The target is a bacterial FIST domain-containing protein.

Target sequence: MKQVTFKEKYPVFTLDILKTESRFSSVNEIISYFQEKIEDHPVAVFISTFNHFSHTKNLGELGEINSEIVDAQNIIFCFGKELPNALVLAVRPRSIGVAEFSDRFVISFMETPSPQTTVTIEAWIKSVVA

Starting minibinder: GQQERLDELRRKFPEKGDDIDEFEREMRENFPDVSDPLFEVFAEVFEEYLEYGPPFESVEEMVEFFVEDRDYFERVANQ

The two are predicted to dock like this:
């Protein structure tokens, strides 16, 4: 995956997947696949999905969507094997973002404090490629 | 050091000796001069593999992932 610094501060992993290279044909299918991966993980828990595209569109004139984005959802989940202190709640739960363009999906997540969870999420995202 | 970390894993997972032997071989082949900090990051990922399995189906797959993401792991090890 590509590693970028979003807004000069936030380490983000991102992968552009051409629709011709994807095992899946929609954001819904990719989100459902990630839900399966989360539910199969021995310590992870699925929390919710968020239809970001619908939310921002429903804001009407208050919302703005990049015209190239045709769909977008987040899947929210947590590993949370340990609860060592209160500060972990500021960086949990986690989210994977899935955006659809005319020709590709762009799947992204913010680097986790723990390398083990970063590696796990990255492996799930890479497995979207056929 | 690195041998002591491997000995810890052998004690914690006495039934996983074959996987630990394979990890040691794969590390020698792919990371022959690995620093102790970087080895520890890899060992932490490997420990979760021994405990849970996912996301990797084999030690070879996991170490291939380490090779592909080397720059990320080096950054983490040097923080």
């Amino acid at each position: 995956m590509k590693q970028v610094t979003f807004k000069e501060k936030y380490p983000v992993f991102t992968l552009d997947i051409l629709k011709t290279e994807s095992r899946f044909s929609s954001v819904n299918e990719i989100i459902s696949y990630f839900q399966e991966k989360i539910e199969d993980h021995p310590v992870a828990v699925f929390i919710s999905t968020f239809n970001h595209f619908s939310h921002t569109k429903n804001l009407g004139e208050l919302g703005e969507i990049n015209s190239e984005i045709v769909d977008a959802q987040n899947i929210i989940f947590c590993f949370g094997k340990e609860l060592p202190n209160a500060l972990v709640l500021a960086v949990r739960p986690r989210s994977i973002g899935v955006a659809e363009f005319s020709d590709r999906f762009v799947i992204s997540f913010m680097e986790t404090p723990s390398p083990q969870t970063t590696v796990t999420i990255e492996a799930w995202i890479k497995s979207v490629v056929a | 050091g690195q041998q002591e970390r491997l000995d810890e894993l052998r004690r914690k997972f006495p039934e996983k000796g074959d996987d630990i032997d394979e990890f040691e071989r794969e590390m020698r082949e792919n990371f022959p001069d690995v620093s102790d900090p970087l080895f520890e990051v890899f060992a932490e990922v490997f420990e979760e593999y021994l405990e849970y399995g996912p996301p990797f189906e084999s030690v070879e797959e996991m170490v291939e992932f380490f090779v592909e993401d080397r720059d990320y792991f080096e950054r983490v090890a040097n923080q």

All structures and binding changes here are a computational model's predictions, not measurements.

## Variant 1

The binder takes three swaps: glutamate 44 to valine, tyrosine 52 to methionine and proline 55 to asparagine. Glu44, in helix 3, grazes target Gln116. Nearby Tyr52 lies against target Pro42, Val43 and Lys81, hydrogen-bonding to the lysine, and loop residue Pro55 rests on target Thr120 and Ala123.

The variant ranks worse and is dropped. Met52 keeps the packing without the hydrogen bond, while Asn55 bonds to Thr120 but leaves Ala123. Losing either rigid ring may loosen the fit.

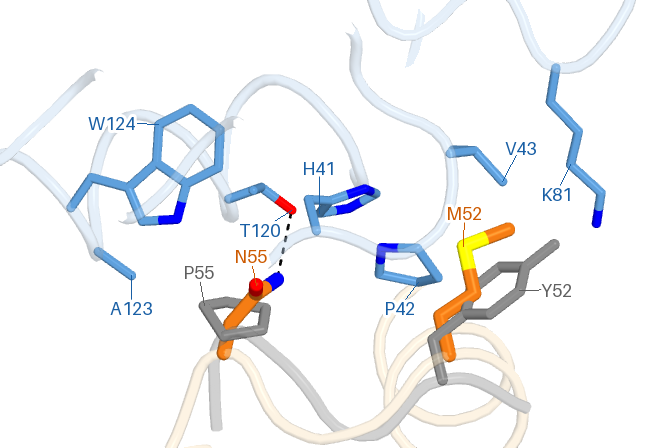
Tyrosine 52 to methionine and proline 55 to asparagine near target Pro42, Lys81 and Thr120, with old side chains gray, new ones orange and target residues blue. These views use one predicted model apiece and draw its polar contacts as dashes; the description keeps to bonds found in a majority of the models.

## Variant 2

Binder glutamate 44 goes to glutamine, glutamate 68 to methionine and aspartate 69 to arginine. The latter two, in helix 4, form salt bridges with target Lys126, though Asp69 also sits near the like-charged target Glu122.

This is expected to hurt badly, and the model cannot place the binder reliably. Removing both acids and putting a positive charge near Lys126 is a plausible cause.

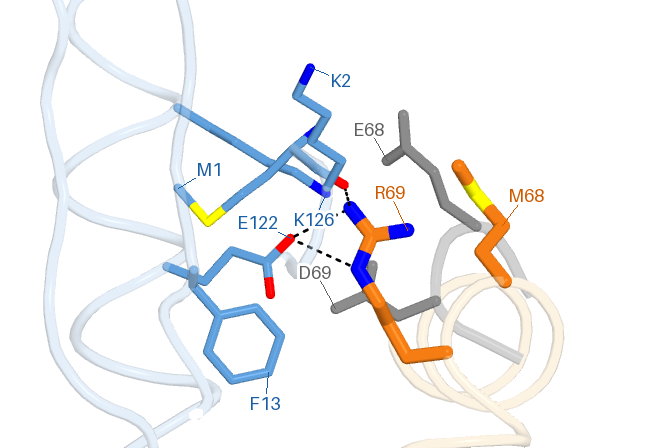
Aspartate 69 to arginine and glutamate 68 to methionine, beside target Glu122 and Lys126.

## Variant 3

Binder phenylalanine 65 becomes tyrosine, and glutamate 68 to leucine removes a Lys126 partner. Phe65, in helix 4, covers target Val119, Glu122, Ala123 and Lys126.

The ranking hardly moves, so neither swap is kept. Tyr65 loses Val119, Leu68 only brushes Lys126, and binder Tyr72 picks up target Pro115. The Glu68 salt bridge seems dispensable here, perhaps because Asp69 remains.

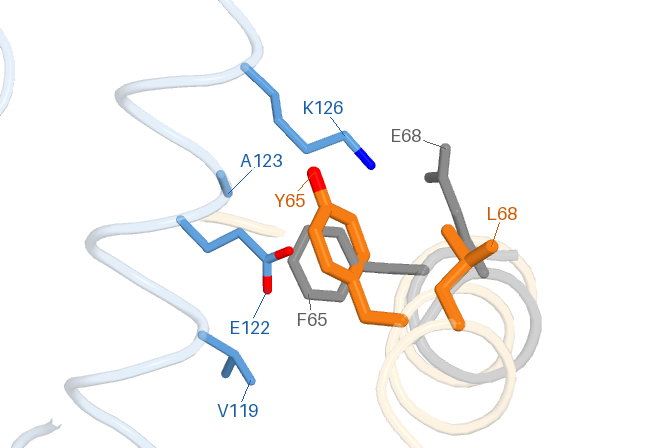
Phenylalanine 65 to tyrosine and glutamate 68 to leucine, with target Val119, Glu122, Ala123 and Lys126.

## Variant 4

The only swap is binder phenylalanine 65 to leucine, replacing the ring that spans target Val119 to Lys126.

It ranks about level and is not adopted. Leu65 holds only Val119 and Glu122, while binder Glu68 gains a hydrogen bond to the backbone of target Met1 but approaches the negative Glu122. These gains and losses may cancel.

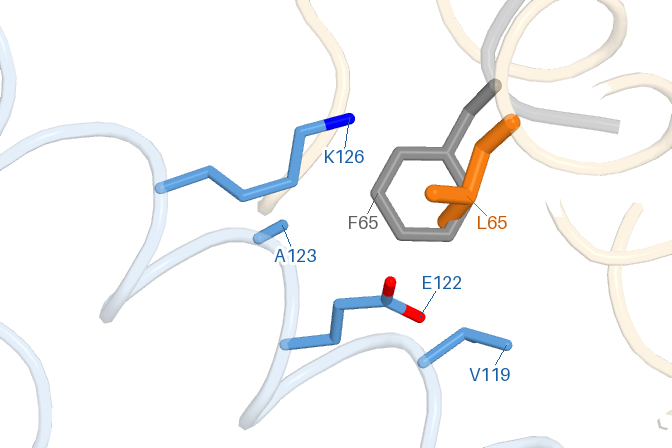
Phenylalanine 65 to leucine, facing target Val119, Glu122, Ala123 and Lys126.

## Variant 5

Binder glutamate 44 to glutamine joins two helix 4 swaps, tyrosine 72 to tryptophan and phenylalanine 73 to tryptophan. Tyr72 nestles among target Gln3, Phe13, Glu111 and Thr118, and Phe73 meets target Val119.

The result ranks far worse, with no dependable binding geometry. Adjacent tryptophans may be too bulky, though neither is tested alone.

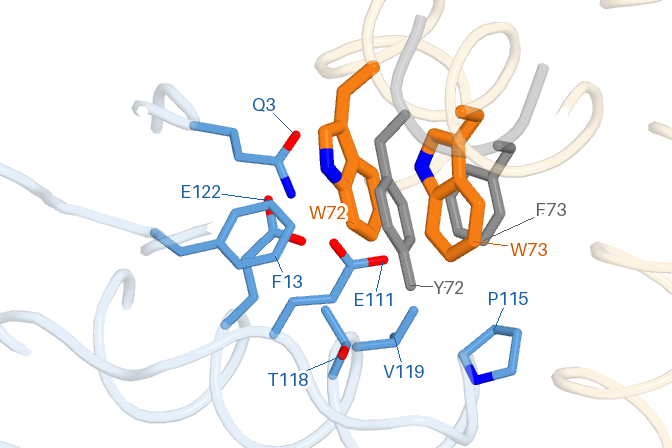
Tyrosine 72 and phenylalanine 73 to tryptophan, near target Gln3, Phe13, Glu111, Thr118 and Val119.

## Variant 6

Binder glutamate 68 to lysine reverses the charge facing target Lys126, and phenylalanine 73 to alanine removes a ring touching target Val119.

The pair is expected to hurt, and the binder's placement becomes uncertain. Repulsion between the lysines, a gap beside Val119, or both could be responsible.

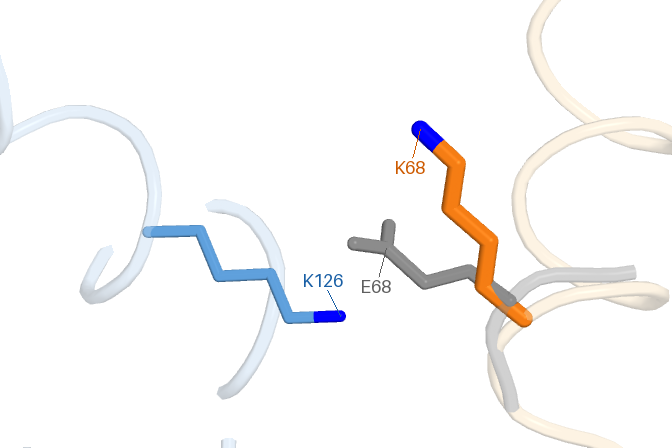
Glutamate 68 to lysine, next to target Lys126.

## Variant 7

Binder glutamate 44, at the fringe of target Gln116, changes to leucine.

No real difference is predicted, and the starting sequence remains the working design. Leu44 sits more fully against Gln116, but this peripheral contact apparently adds little by itself.

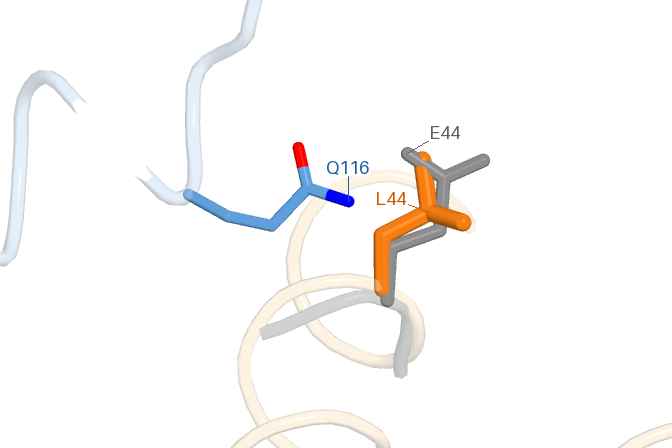
Glutamate 44 to leucine, alongside target Gln116.

## Variant 8

The binder swaps are valine 41 to arginine, glutamate 44 to serine and phenylalanine 73 to glutamine. Val41, in helix 3, contacts target Pro115, Glu44 skims Gln116, and Phe73 leans on Val119.

This variant ranks much worse and yields no trustworthy complex. Polar side chains probably make poor partners for the nonpolar Pro115 and Val119.

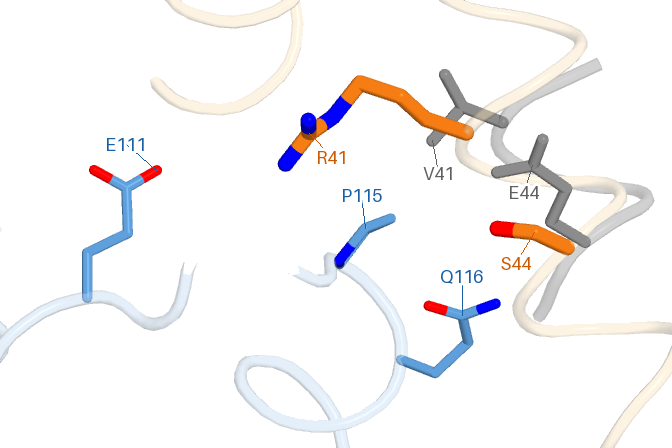
Valine 41 to arginine and glutamate 44 to serine, near target Glu111, Pro115 and Gln116.

## Variant 9

Binder valine 41 goes to leucine, glutamate 68 to lysine and tyrosine 72 to phenylalanine. The old residues meet target Pro115, Lys126 and the patch around Phe13, respectively.

A large loss is predicted, and the docking is unreliable. Two swaps are conservative, yet a longer side chain at 41 or a missing hydroxyl near target Gln3 and Glu111 could matter as much as the charge reversal.

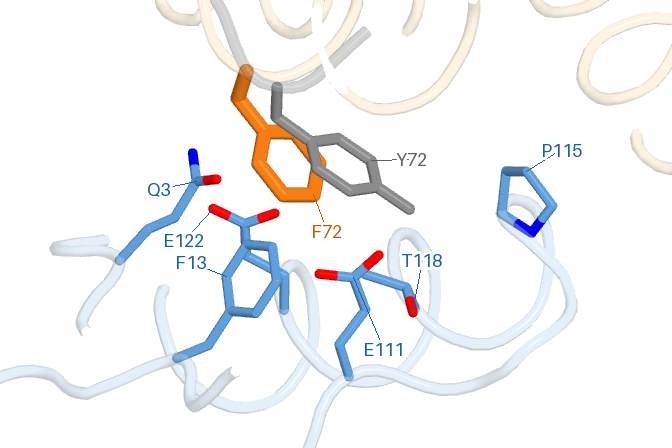
Tyrosine 72 to phenylalanine, overlaid on the working design's pose near target Gln3, Phe13, Glu111 and Thr118.

## Variant 10

Binder arginine 28 to glutamate, glutamate 44 to leucine and valine 76 to isoleucine come together. Arg28, in helix 2, has no lasting target contact. Glu44 grazes target Gln116, and Val76, in helix 4, touches target Pro115.

The variant ranks better and becomes the working design. Glu28 still makes no steady contact, Leu44 lies against Gln116, and Ile76 trades Pro115 for a light touch on target Glu111. Leu44 alone was neutral, so the gain presumably needs at least one of the other swaps, but the contacts do not explain it.

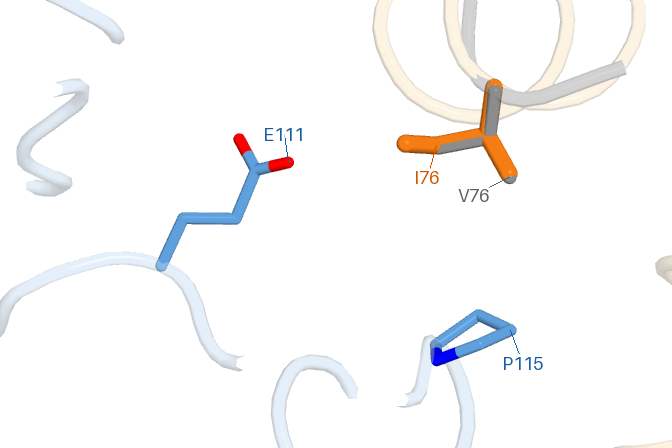
Valine 76 to isoleucine, with target Glu111 and Pro115.

## Variant 11

Binder valine 45 changes to phenylalanine, tyrosine 52 to phenylalanine and proline 55 to threonine. In the working design, Val45 in helix 3 meets target Gln116 and Val119, Tyr52 rests on target His41 and Pro42, and Pro55 covers target Thr120 and Ala123.

The combination ranks far worse. Phe45 adds target Pro115 and Thr55 hydrogen-bonds to Thr120, but Phe52 merely skims target Lys81. Binder Val41 and Leu44 lose their packing, and binder Glu51 loses its salt bridge to Lys81. The large ring at 45 may wedge helix 3 away from the target.

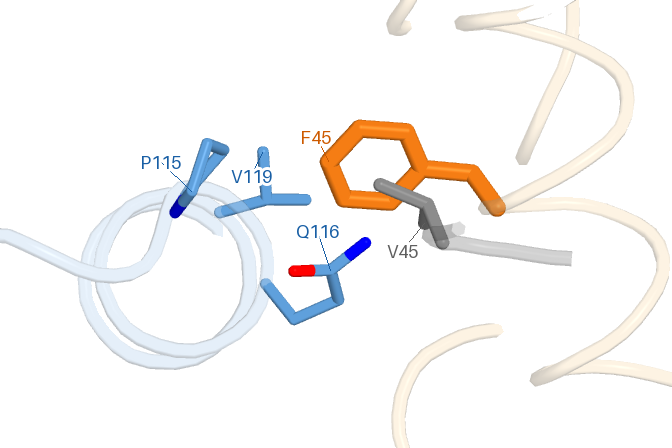
Valine 45 to phenylalanine, against target Pro115, Gln116 and Val119.

## Variant 12

Here binder glutamate 48 goes to arginine, phenylalanine 56 to glutamine and isoleucine 76 to methionine. Glu48, in helix 3, lies along target Gln116, loop residue Phe56 contacts target Val119, and Ile76 just reaches target Glu111.

These swaps are expected to hurt greatly, and the model settles on no clear arrangement. Losing hydrophobic cover over Val119 is one candidate cause.

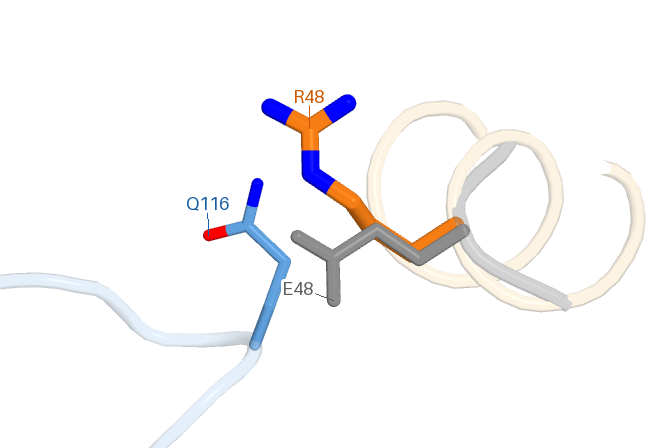
Glutamate 48 to arginine, superimposed on the working design's pose beside target Gln116.

## Variant 13

Binder valine 45 to isoleucine is paired with proline 54 to glutamine. Val45 sits against target Gln116 and Val119, while Pro54, in the loop, lightly touches target His41.

The pair is expected to help, and both swaps enter the working design. Ile45 keeps the same partners, and Gln54 hydrogen-bonds to the backbone of target Asp40, although binder Arg75 loses its bond to target Gln3. Snugger filling at 45, the amide's bond at 54, or both may account for the gain.

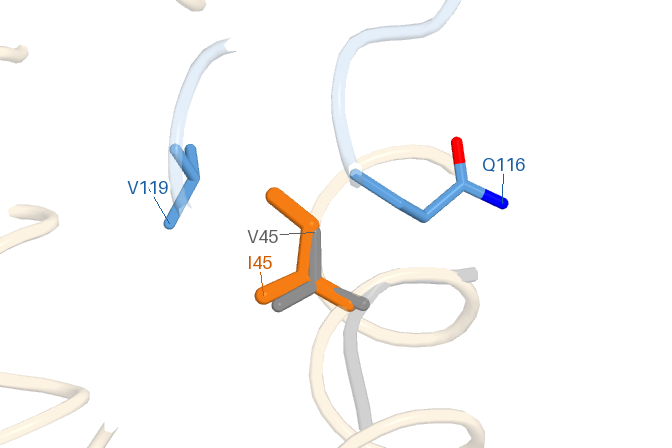
Valine 45 to isoleucine, with target Gln116 and Val119.

## Variant 14

Binder phenylalanine 65 to leucine is tried on the updated working design, where Phe65 still touches target Val119, Glu122, Ala123 and Lys126.

This time it ranks better and is carried forward. The contacts at 65 and 68 shift as in variant 4, but binder Ile45 now also reaches target Pro115. The smaller leucine may let the binder settle in a way that isoleucine can exploit, which would explain why the swap was neutral with Val45.

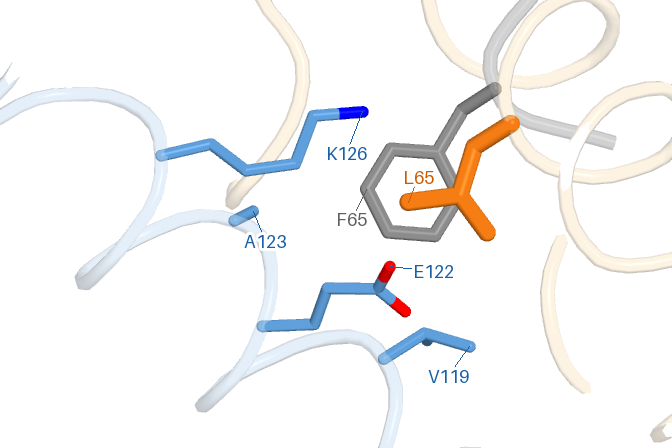
Phenylalanine 65 to leucine, near target Val119, Glu122, Ala123 and Lys126.

## Variant 15

Binder leucine 44 goes to glutamate, glutamate 48 to aspartate and leucine 65 to tyrosine. Leu44 now only brushes target Gln116, Glu48 lies against it, and Leu65 meets target Val119 and Glu122.

The variant ranks much worse and is set aside. Glu44 hydrogen-bonds to Gln116, Asp48 keeps its contact, Tyr65 extends to target Ala123 and Lys126, and binder Tyr52 bonds to target Lys81. However, Ile45 loses target Pro115. Tyr65 was tolerated in variant 3, so if it contributes, it may do so by undoing the fit gained since.

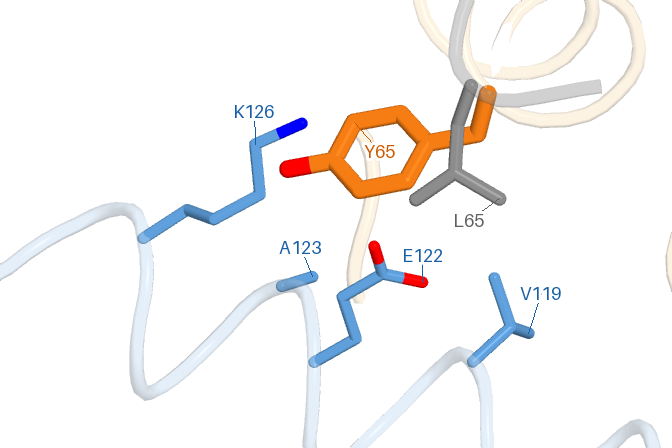
Leucine 65 to tyrosine, facing target Val119, Glu122, Ala123 and Lys126.

## Variant 16

The binder receives isoleucine 45 to tyrosine, glutamine 54 to proline and glutamate 68 to histidine. Ile45 contacts target Pro115, Gln116 and Val119. Gln54 bonds to the backbone of target Asp40, and Glu68 engages target Met1 and Lys126.

A steep drop in ranking follows, with no credible placement. Another aromatic at 45 may crowd the interface, while the other swaps probably sacrifice polar bonds.

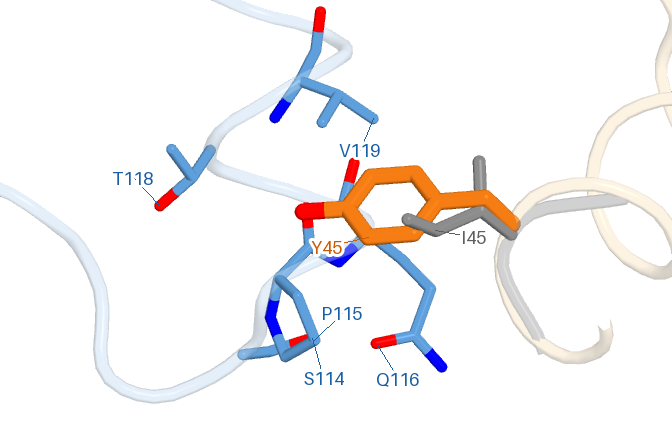
Isoleucine 45 to tyrosine, overlaid on the working design's pose near target Pro115, Gln116 and Val119.

## Final design

Variant 14 is the best overall, ranking far better than the start with a confidently predicted interface. It carries Glu28, Leu44, Ile45, Gln54, Leu65 and Ile76.

Final sequence: GQQERLDELRRKFPEKGDDIDEFEREMEENFPDVSDPLFEVFALIFEEYLEYGQPFESVEEMVELFVEDRDYFERIANQ

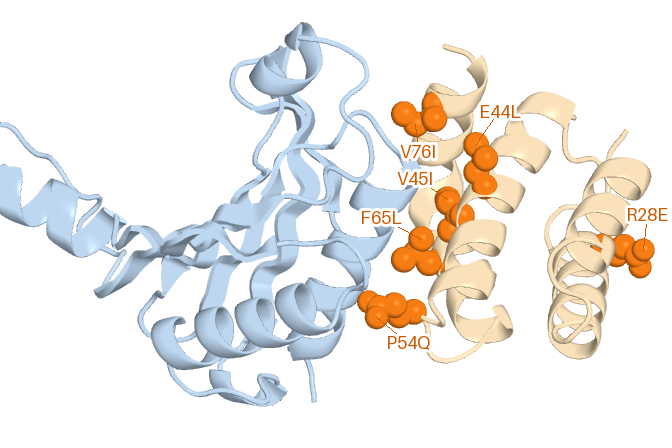
The final complex, with the target pale blue, the binder pale orange and side chains that differ from the start as orange spheres.

The predictions favor close-fitting hydrophobic cover over the target helix bearing Pro115 and Val119. Binder Val41 and Ile45 meet Pro115, while Ile45, Phe56, Leu65 and Phe73 surround Val119. Medium aliphatic side chains are preferred at 45 and, in the improved design, at 65. Binder Tyr72 suits the partly polar patch around target Phe13, and the rings of Tyr52 and Pro55 suit target Pro42 and Ala123, respectively.

Around this core, the favored binder has Glu48 along target Gln116, Glu51 paired with target Lys81, Arg75 with target Glu111, an acid near target Lys126, and Gln54 reaching the backbone of target Asp40.

The predictions disfavor aromatics at binder position 45, tryptophans at 72 and 73, small or polar replacements for Phe56 and Phe73, and positive charge at 68 or 69. These warnings all come from combined swaps, so individual blame is uncertain. Overall, a snug fit appears to matter more than added hydrogen bonds.